Nanobody substitutions against a DUF503 domain-containing protein

The starting design was a 113-residue nanobody that had no well-defined position on its target, a DUF503 domain-containing protein from Bacillota. All structures and outcomes here were computed, and none was tested by experiment.

Target sequence: MITAICNIEIYIYESNSLKDKRKVIKSLMNRIRERYNVSVSETDYNEKWNRAVISVAHVSNSRVLGEQIIDKVIDFIEKDGRVEITNTERMTY

Starting nanobody: QVQLQESGGGLVQAGGSLRLSCAASGNSDALLRAGWYRQAPGKEREFVAAIASDGKTKYADSVKGRFTISRDNAKNTVYLQMNSLKPEDTAVYYCASVGGDYWGQGTQVTVSS

The predicted pose of the binder on its target:
């Protein structure tokens, strides 16, 4: 059993409030869940109006598949255009 | 400790131009991710423009083609060039370190018809 995890730090430039940030984050996470077989949650900076950490997890028997899915999620976030990724931290268990 | 100071606001006739400046002190990276926001009386603060760490820019639809954000890293300063100003642009304009907890005190821009 392989668990692939990535912590993805982002900034949301168009946000004016915590309410605005939460709308963007919720939308982004929902779109990720719709497209990829992953668990996704906001795991840091929850009370900041313009930044967050989104954590993504995938479970399978394949390290390569886990890495590929994480790569696809990162690419999807980058293409969304509402946020800037400033750090990614990968872990495999 | 980071301090942000806006300047360049004022009164201008519709169709005119202003250039706002935001200077940061205390941390040379404070404006690495920077934005301009504005608040008119009785309204919520709204996004105007941002410049990302890699130099990419973003604009609110209401100002695209009229406003330009730029950054001078040597001076630790971010600018907002505002052209073709409209009365609807009247607001207090704030500079912010995006991702930081730092905001300027704001500069008033008033556009008369």

Numbering runs sequentially along each chain and follows no antibody scheme. Residues belong to the binder unless marked as the target's. Each mutant was made from the best design so far, the incumbent, and compared with it.

1. Arg33→Pro + Ala52→Ser + Lys58→Arg changed one residue in the CDR1 loop and two in CDR2, none with a known partner. The predicted effect was negative, and the starting design stayed. The mutant could not be placed reliably either, so no contacts explained the result.

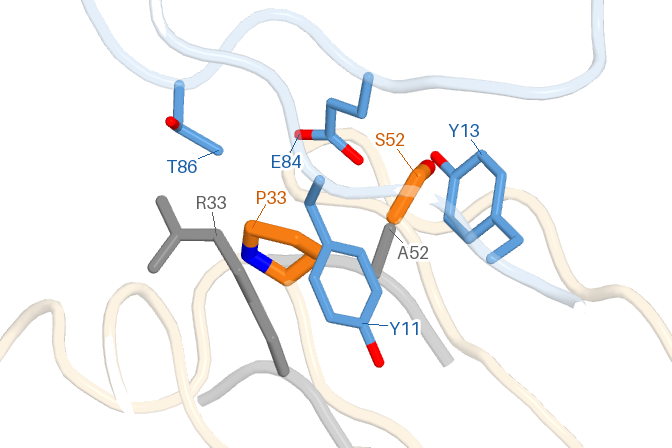
Arg33→Pro + Ala52→Ser near target Tyr11, Tyr13 and Glu84, with old side chains gray, new ones orange and target residues blue. Throughout, dashed lines are the polar contacts of just the one model drawn; a bond that most other predictions lack is treated as absent in the text.

2. Ile51→Leu + Val98→Thr + Gly100→Ile altered CDR2 and CDR3, again at residues without established contacts. This mutant underperformed in silico and was dropped. Its position remained uncertain, leaving the cause open.

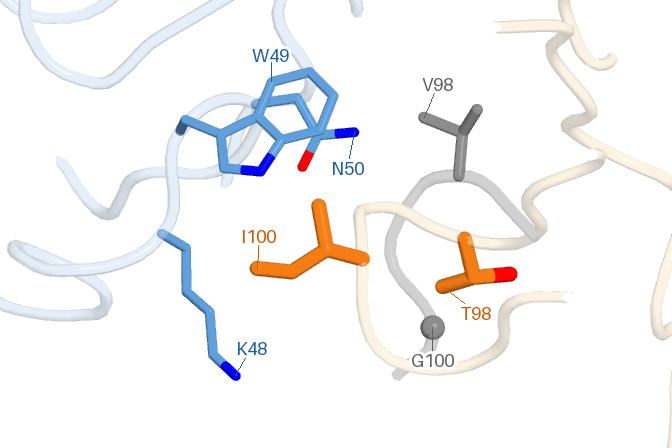
Val98→Thr + Gly100→Ile near target Lys48, Trp49 and Asn50, with the old binder laid onto the new pose.

3. Arg33→Glu + Ala52→Ser reversed a charge in CDR1 and added a hydroxyl in CDR2, where the old residues had no defined partners. The pair was predicted to impair binding and was not kept. No interface emerged to show why.

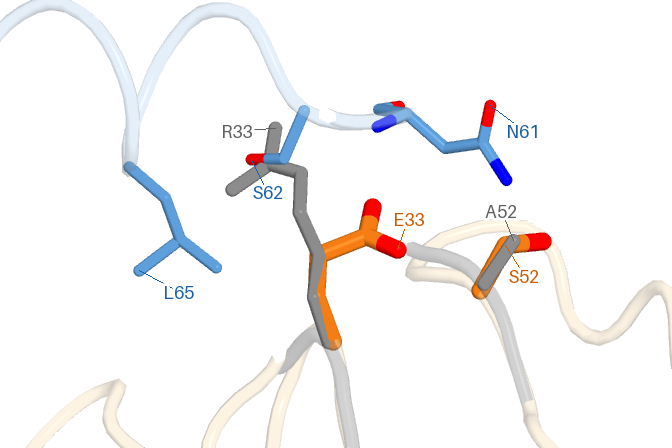
Arg33→Glu + Ala52→Ser near target Asn61, Ser62 and Leu65, with the old binder laid onto the new pose.

4. Ala52→Ser + Lys58→Arg + Val98→Ile made conservative changes at three residues without assigned contacts. The mutant outperformed the start in silico and became the incumbent. An interface now appeared: Ser52 hydrogen-bonded to target Glu84, and Ile98 lay against target Tyr11 and Glu84. Arg58 formed a salt bridge with target Glu84 while resting on and hydrogen-bonding to target Tyr13. Polar partners for the carboxylate and extra nonpolar bulk plausibly worked together, though no substitution was isolated.

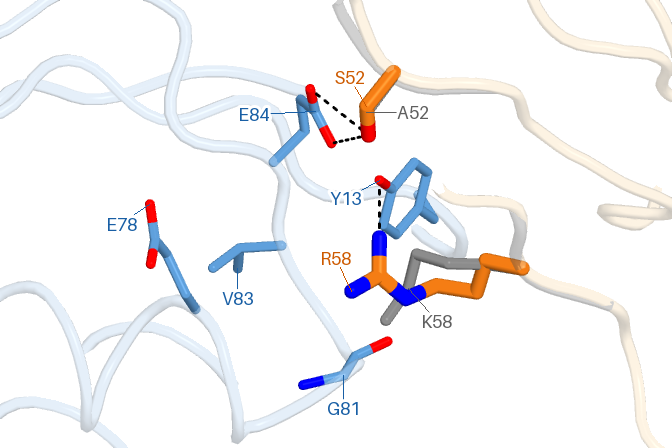
Lys58→Arg + Ala52→Ser near target Tyr13 and Glu84, with the old binder laid onto the new pose.

5. Ser52→Asp + Gly99→Tyr replaced the serine bonded to target Glu84 and a CDR3 glycine whose backbone hydrogen-bonded to target Arg51. The predicted effect was strongly negative, so mutant 4 remained the incumbent. The binder lost its defined position, perhaps because aspartate repelled the target carboxylate or tyrosine crowded the loop.

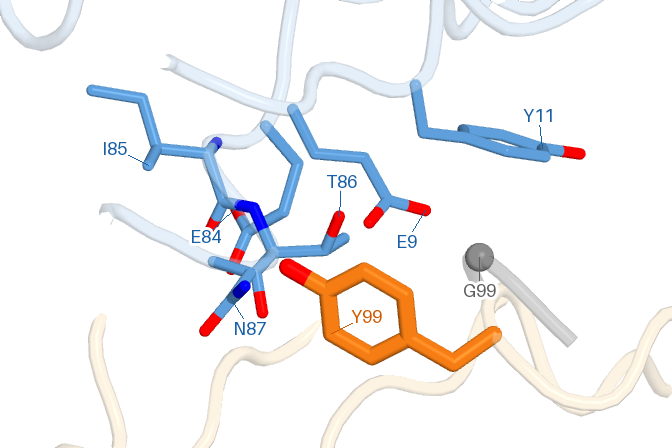
Gly99→Tyr near target Tyr11, Glu84 and Thr86, overlaid on the earlier pose.

6. Arg58→His + Asp101→Arg changed the arginine that engaged target Tyr13 and Glu84, and a CDR3 aspartate salt-bridged to target Arg51. Binding was predicted to suffer greatly, and the pair was discarded. No dependable placement survived. Both salt bridges were probably at risk, since histidine is mostly neutral and Arg101 would face a like charge.

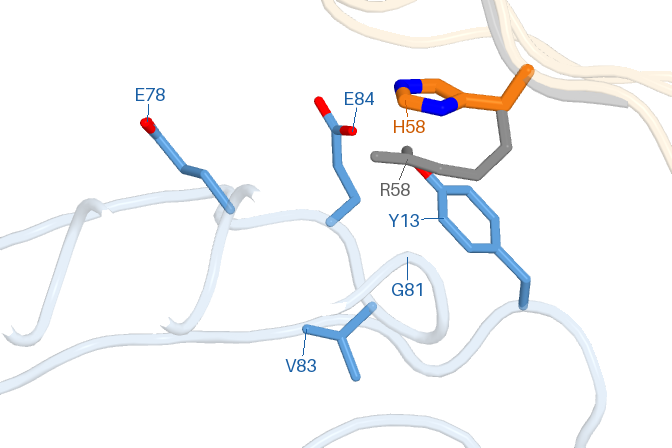
Arg58→His near target Tyr13, Gly81 and Glu84, overlaid on the earlier pose.

7. Ser52→Thr + Ile98→Leu + Gly99→Arg altered the hydroxyl partner of target Glu84, the side chain against target Tyr11 and Glu84, and the backbone partner of target Arg51. The mutant underperformed badly in silico and was set aside. Its interface was unresolved; changed branching or a positive charge near target Arg51 may have been responsible.

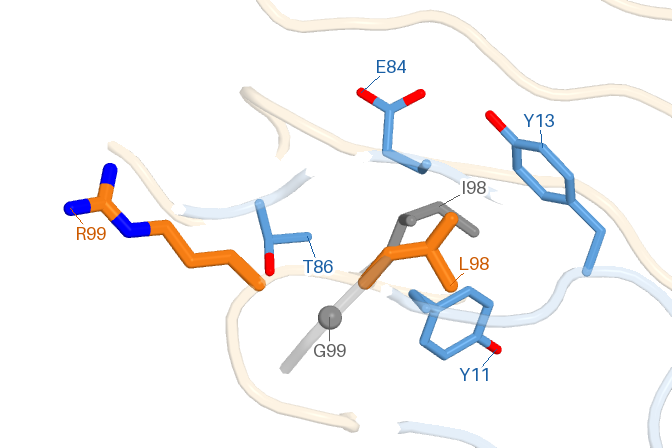
Ile98→Leu + Gly99→Arg near target Tyr11, Tyr13 and Glu84, overlaid on the earlier pose.

8. Arg33→Asn + Arg58→Phe removed both arginines salt-bridged to target Glu84. Arg33 had also lain along target Glu84 and Thr86, hydrogen-bonding to the latter's backbone, while Arg58 had met target Tyr13. The predicted effect was sharply negative, and the incumbent held. The mutant had no settled position, plausibly because neutral side chains left the target carboxylate without a countercharge.

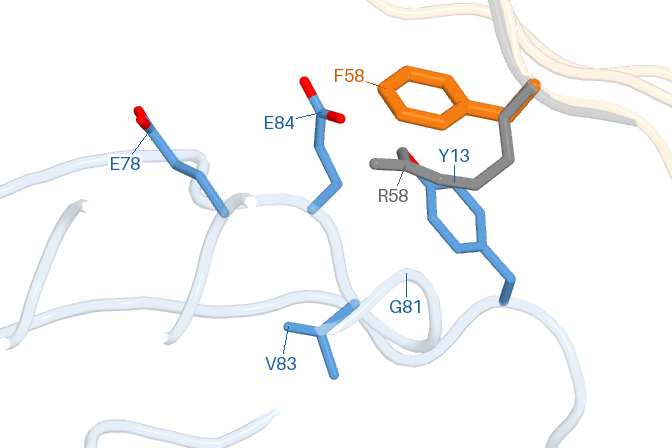
Arg58→Phe near target Tyr13, Gly81 and Glu84, overlaid on the earlier pose.

9. Arg33→Thr + Ser52→Arg replaced two partners of target Glu84, in effect moving an arginine from CDR1 to CDR2. This was predicted to impair binding severely and was rejected. No contacts could be trusted. A nearby positive charge was apparently not enough, and arginine may have been too long for the serine's place.

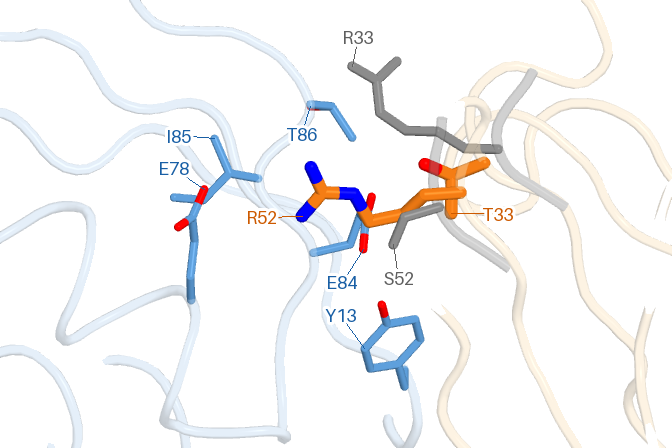
Arg33→Thr + Ser52→Arg near target Tyr13, Glu84 and Thr86, overlaid on the earlier pose.

10. Arg33→His changed only the residue that spanned target Glu84 and Thr86. The predicted effect was negative, and mutant 4 stayed. The placement became uncertain, suggesting that in this background a shorter, largely uncharged ring could not replace arginine's salt bridge and its reach to the target backbone.

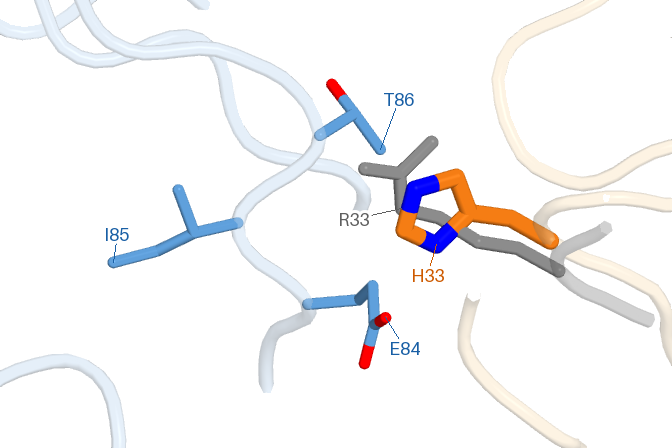
Arg33→His near target Glu84, Ile85 and Thr86.

11. Arg33→Asp + Ala50→Leu + Ser52→Lys changed two partners of target Glu84 and a CDR2 alanine touching target Tyr13. The mutant fell far below the incumbent in silico and was dropped. It had no clear interface. Aspartate beside the target glutamate was a likely liability, but the three effects could not be separated.

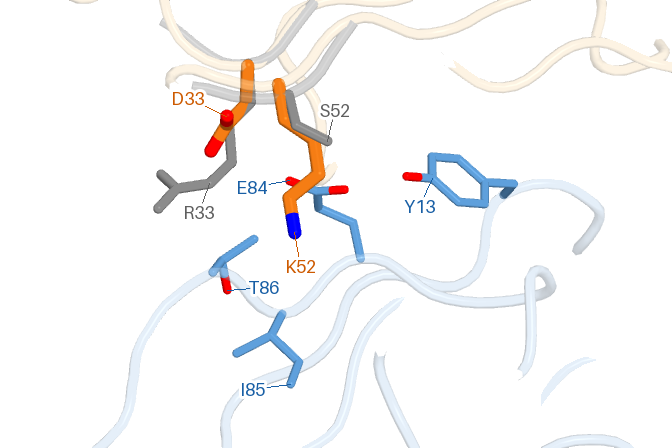
Ser52→Lys + Arg33→Asp near target Tyr13, Glu84 and Thr86, overlaid on the earlier pose.

12. Arg33→His + Ile98→Phe replaced the arginine on target Glu84 and Thr86 and the isoleucine on target Tyr11 and Glu84. The pair was predicted to improve binding, and this mutant became the incumbent. His33 hydrogen-bonded to target Glu84 and sat against it and target Thr86, while Phe98 touched target Tyr11, Tyr13 and Glu84. Asp101 gained contact with target Arg51, although Tyr37 lost its hydrogen bond to target Tyr11, and Arg58 lost its hydrogen bond to target Tyr13 and its salt bridge. Since His33 alone had underperformed, Phe98 made the difference, probably by bridging both target tyrosines with its larger ring.

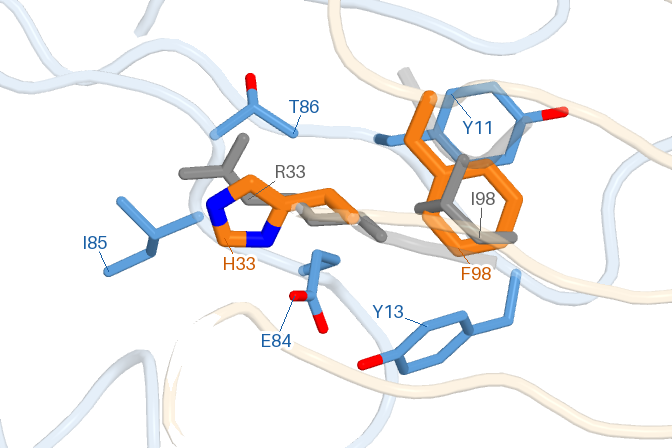
Arg33→His + Ile98→Phe near target Tyr11, Tyr13, Glu84 and Thr86.

13. Ser53→Gly + Phe98→Lys changed a CDR2 serine with no persistent target contact and the ring touching target Tyr11, Tyr13 and Glu84. The predicted effect was strongly negative, leaving mutant 12 in place. The interface was no longer defined. Lysine probably replaced the aromatic surface poorly, though glycine may also have loosened CDR2.

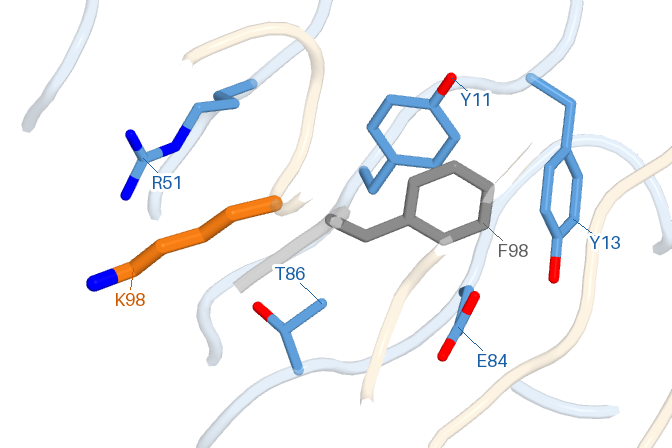
Phe98→Lys near target Tyr11, Tyr13, Arg51 and Glu84.

14. Ser53→Asp + Phe98→Trp put a charge at the same unengaged position and enlarged the ring beside the target tyrosines. The mutant underperformed by a wide margin in silico and was not kept. It could not be positioned reliably. Tryptophan may have been too large, or the added acid unfavorable.

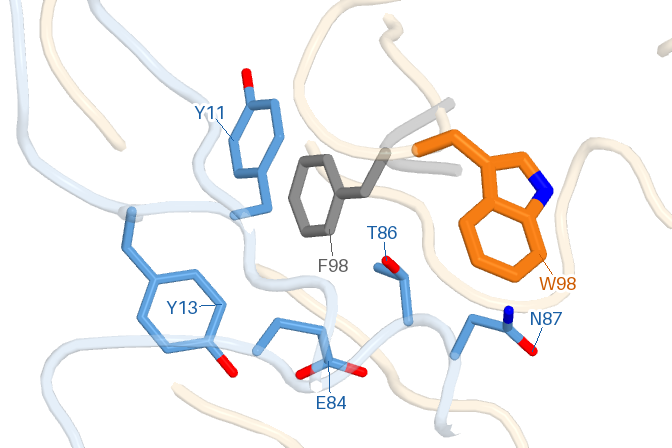
Phe98→Trp near target Tyr11, Tyr13 and Glu84, overlaid on the earlier pose.

15. Arg58→Lys + Gly99→Gln replaced an arginine that by now touched target Tyr13 and Gly81, hydrogen-bonding to the latter's backbone, and the glycine bonded to target Arg51. The predicted effect was positive, and both were carried forward. Lys58, the original residue, kept the tyrosine contact and the bond to target Gly81. Gln99 only grazed target Thr86, and Asp101 no longer lay against target Arg51. These contacts did not explain the gain.

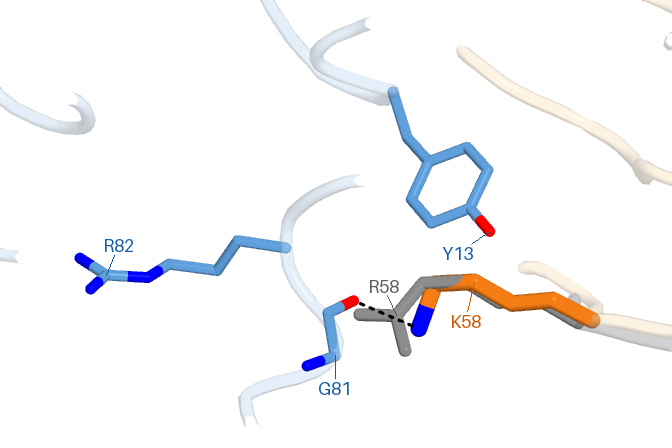
Arg58→Lys near target Tyr13, Gly81 and Arg82.

16. Asp101→Tyr replaced an aspartate that was then hydrogen-bonded to target Asn50. It was predicted to impair binding greatly, so mutant 15 stayed. Tyr101 rested against target Tyr11 and Arg51 and hydrogen-bonded to the latter, while target Asn16 traded a bond with the backbone of binder Arg45 for one with Glu44. New contacts thus did not guarantee a gain; losing a small acid near target Asn50 and Arg51 may have cost more.

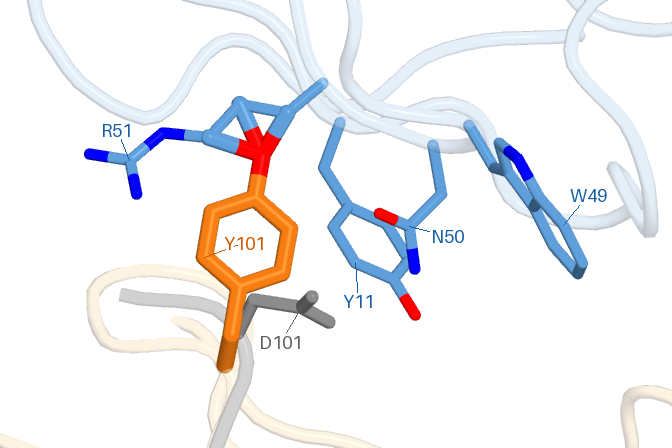
Asp101→Tyr near target Tyr11, Trp49, Asn50 and Arg51.

17. Ala50→Leu enlarged the small side chain touching target Tyr13. The mutant outperformed the incumbent in silico and replaced it. Leu50 kept that contact while Lys58 withdrew from the ring. Ser52 regained a hydrogen bond to target Glu84, and Asp101 now touched and hydrogen-bonded to target Tyr11. Leucine probably filled the space by target Tyr13 better, a benefit that had not shown in mutant 11, with its different background and accompanying substitutions.

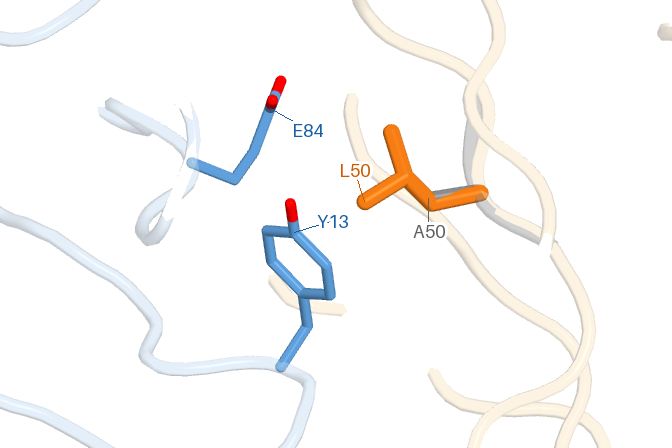
Ala50→Leu near target Tyr13 and Glu84.

18. His33→Leu + Ser52→Thr + Phe98→Glu changed both hydrogen-bond partners of target Glu84 and the ring against the target tyrosines. The predicted effect was heavily negative, and the incumbent stood. No credible placement remained. Leucine's side chain cannot hydrogen-bond, and Glu98 would likely repel the target carboxylate.

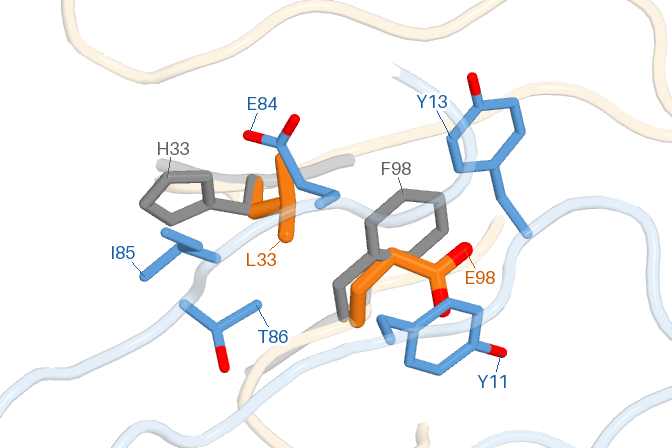
Phe98→Glu + His33→Leu near target Tyr11, Tyr13 and Glu84, overlaid on the earlier pose.

19. His33→Asp + Phe98→Ile + Gln99→Thr replaced the histidine bonded to target Glu84, the ring on target Tyr11 and Tyr13, and the glutamine brushing target Thr86. The mutant underperformed severely in silico and was discarded. Its position was undetermined, possibly through charge repulsion combined with lost aromatic packing.

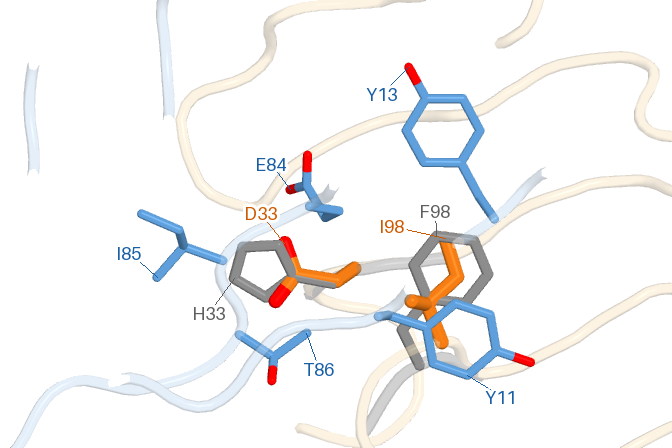
Phe98→Ile + His33→Asp near target Tyr11, Tyr13 and Glu84, overlaid on the earlier pose.

The best design was mutant 17, which far outperformed the start in silico and had a confidently predicted interface. It carried Arg33→His + Ala50→Leu + Ala52→Ser + Val98→Phe + Gly99→Gln.

Final nanobody: QVQLQESGGGLVQAGGSLRLSCAASGNSDALLHAGWYRQAPGKEREFVALISSDGKTKYADSVKGRFTISRDNAKNTVYLQMNSLKPEDTAVYYCASFQGDYWGQGTQVTVSS

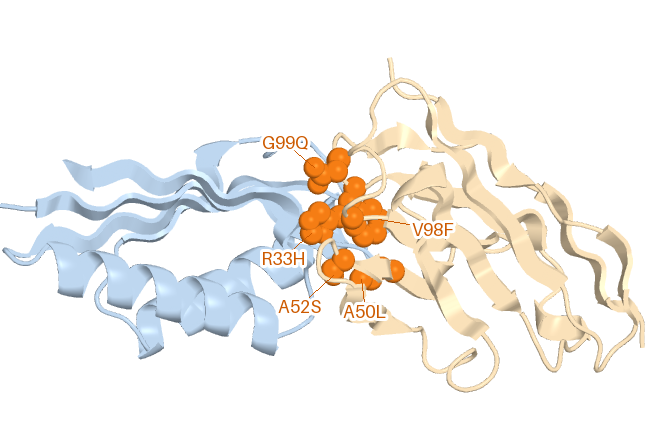
The final complex, with the target pale blue, the binder pale orange and side chains that differ from the start as orange spheres.

The predictions favored a binder that covered two target tyrosines, Tyr11 on a strand and Tyr13 in a loop, while offering hydrogen bonds to target Glu84 on a strand. Phenylalanine at 98 reached all three, and leucine at 50 supplied nonpolar bulk against target Tyr13. Target Glu84 was best served by a small hydroxyl at 52 and a donor at 33: arginine alongside Ile98, or histidine once Phe98 was present. Aspartate at 101 bonded to target Tyr11 and Asn50. The framework also contributed, with Tyr37 and Phe47 against target Tyr13, Phe47 against target Glu14, and the Arg45 backbone bonded to target Asn16.

The predictions argued most directly against tyrosine at 101 and against His33 paired with Ile98. On the weaker evidence of combined substitutions, they also disfavored acids at 33, 52 or 98 near target Glu84, anything larger than serine at 52, and exchanging Phe98 for a charged, smaller or bulkier side chain.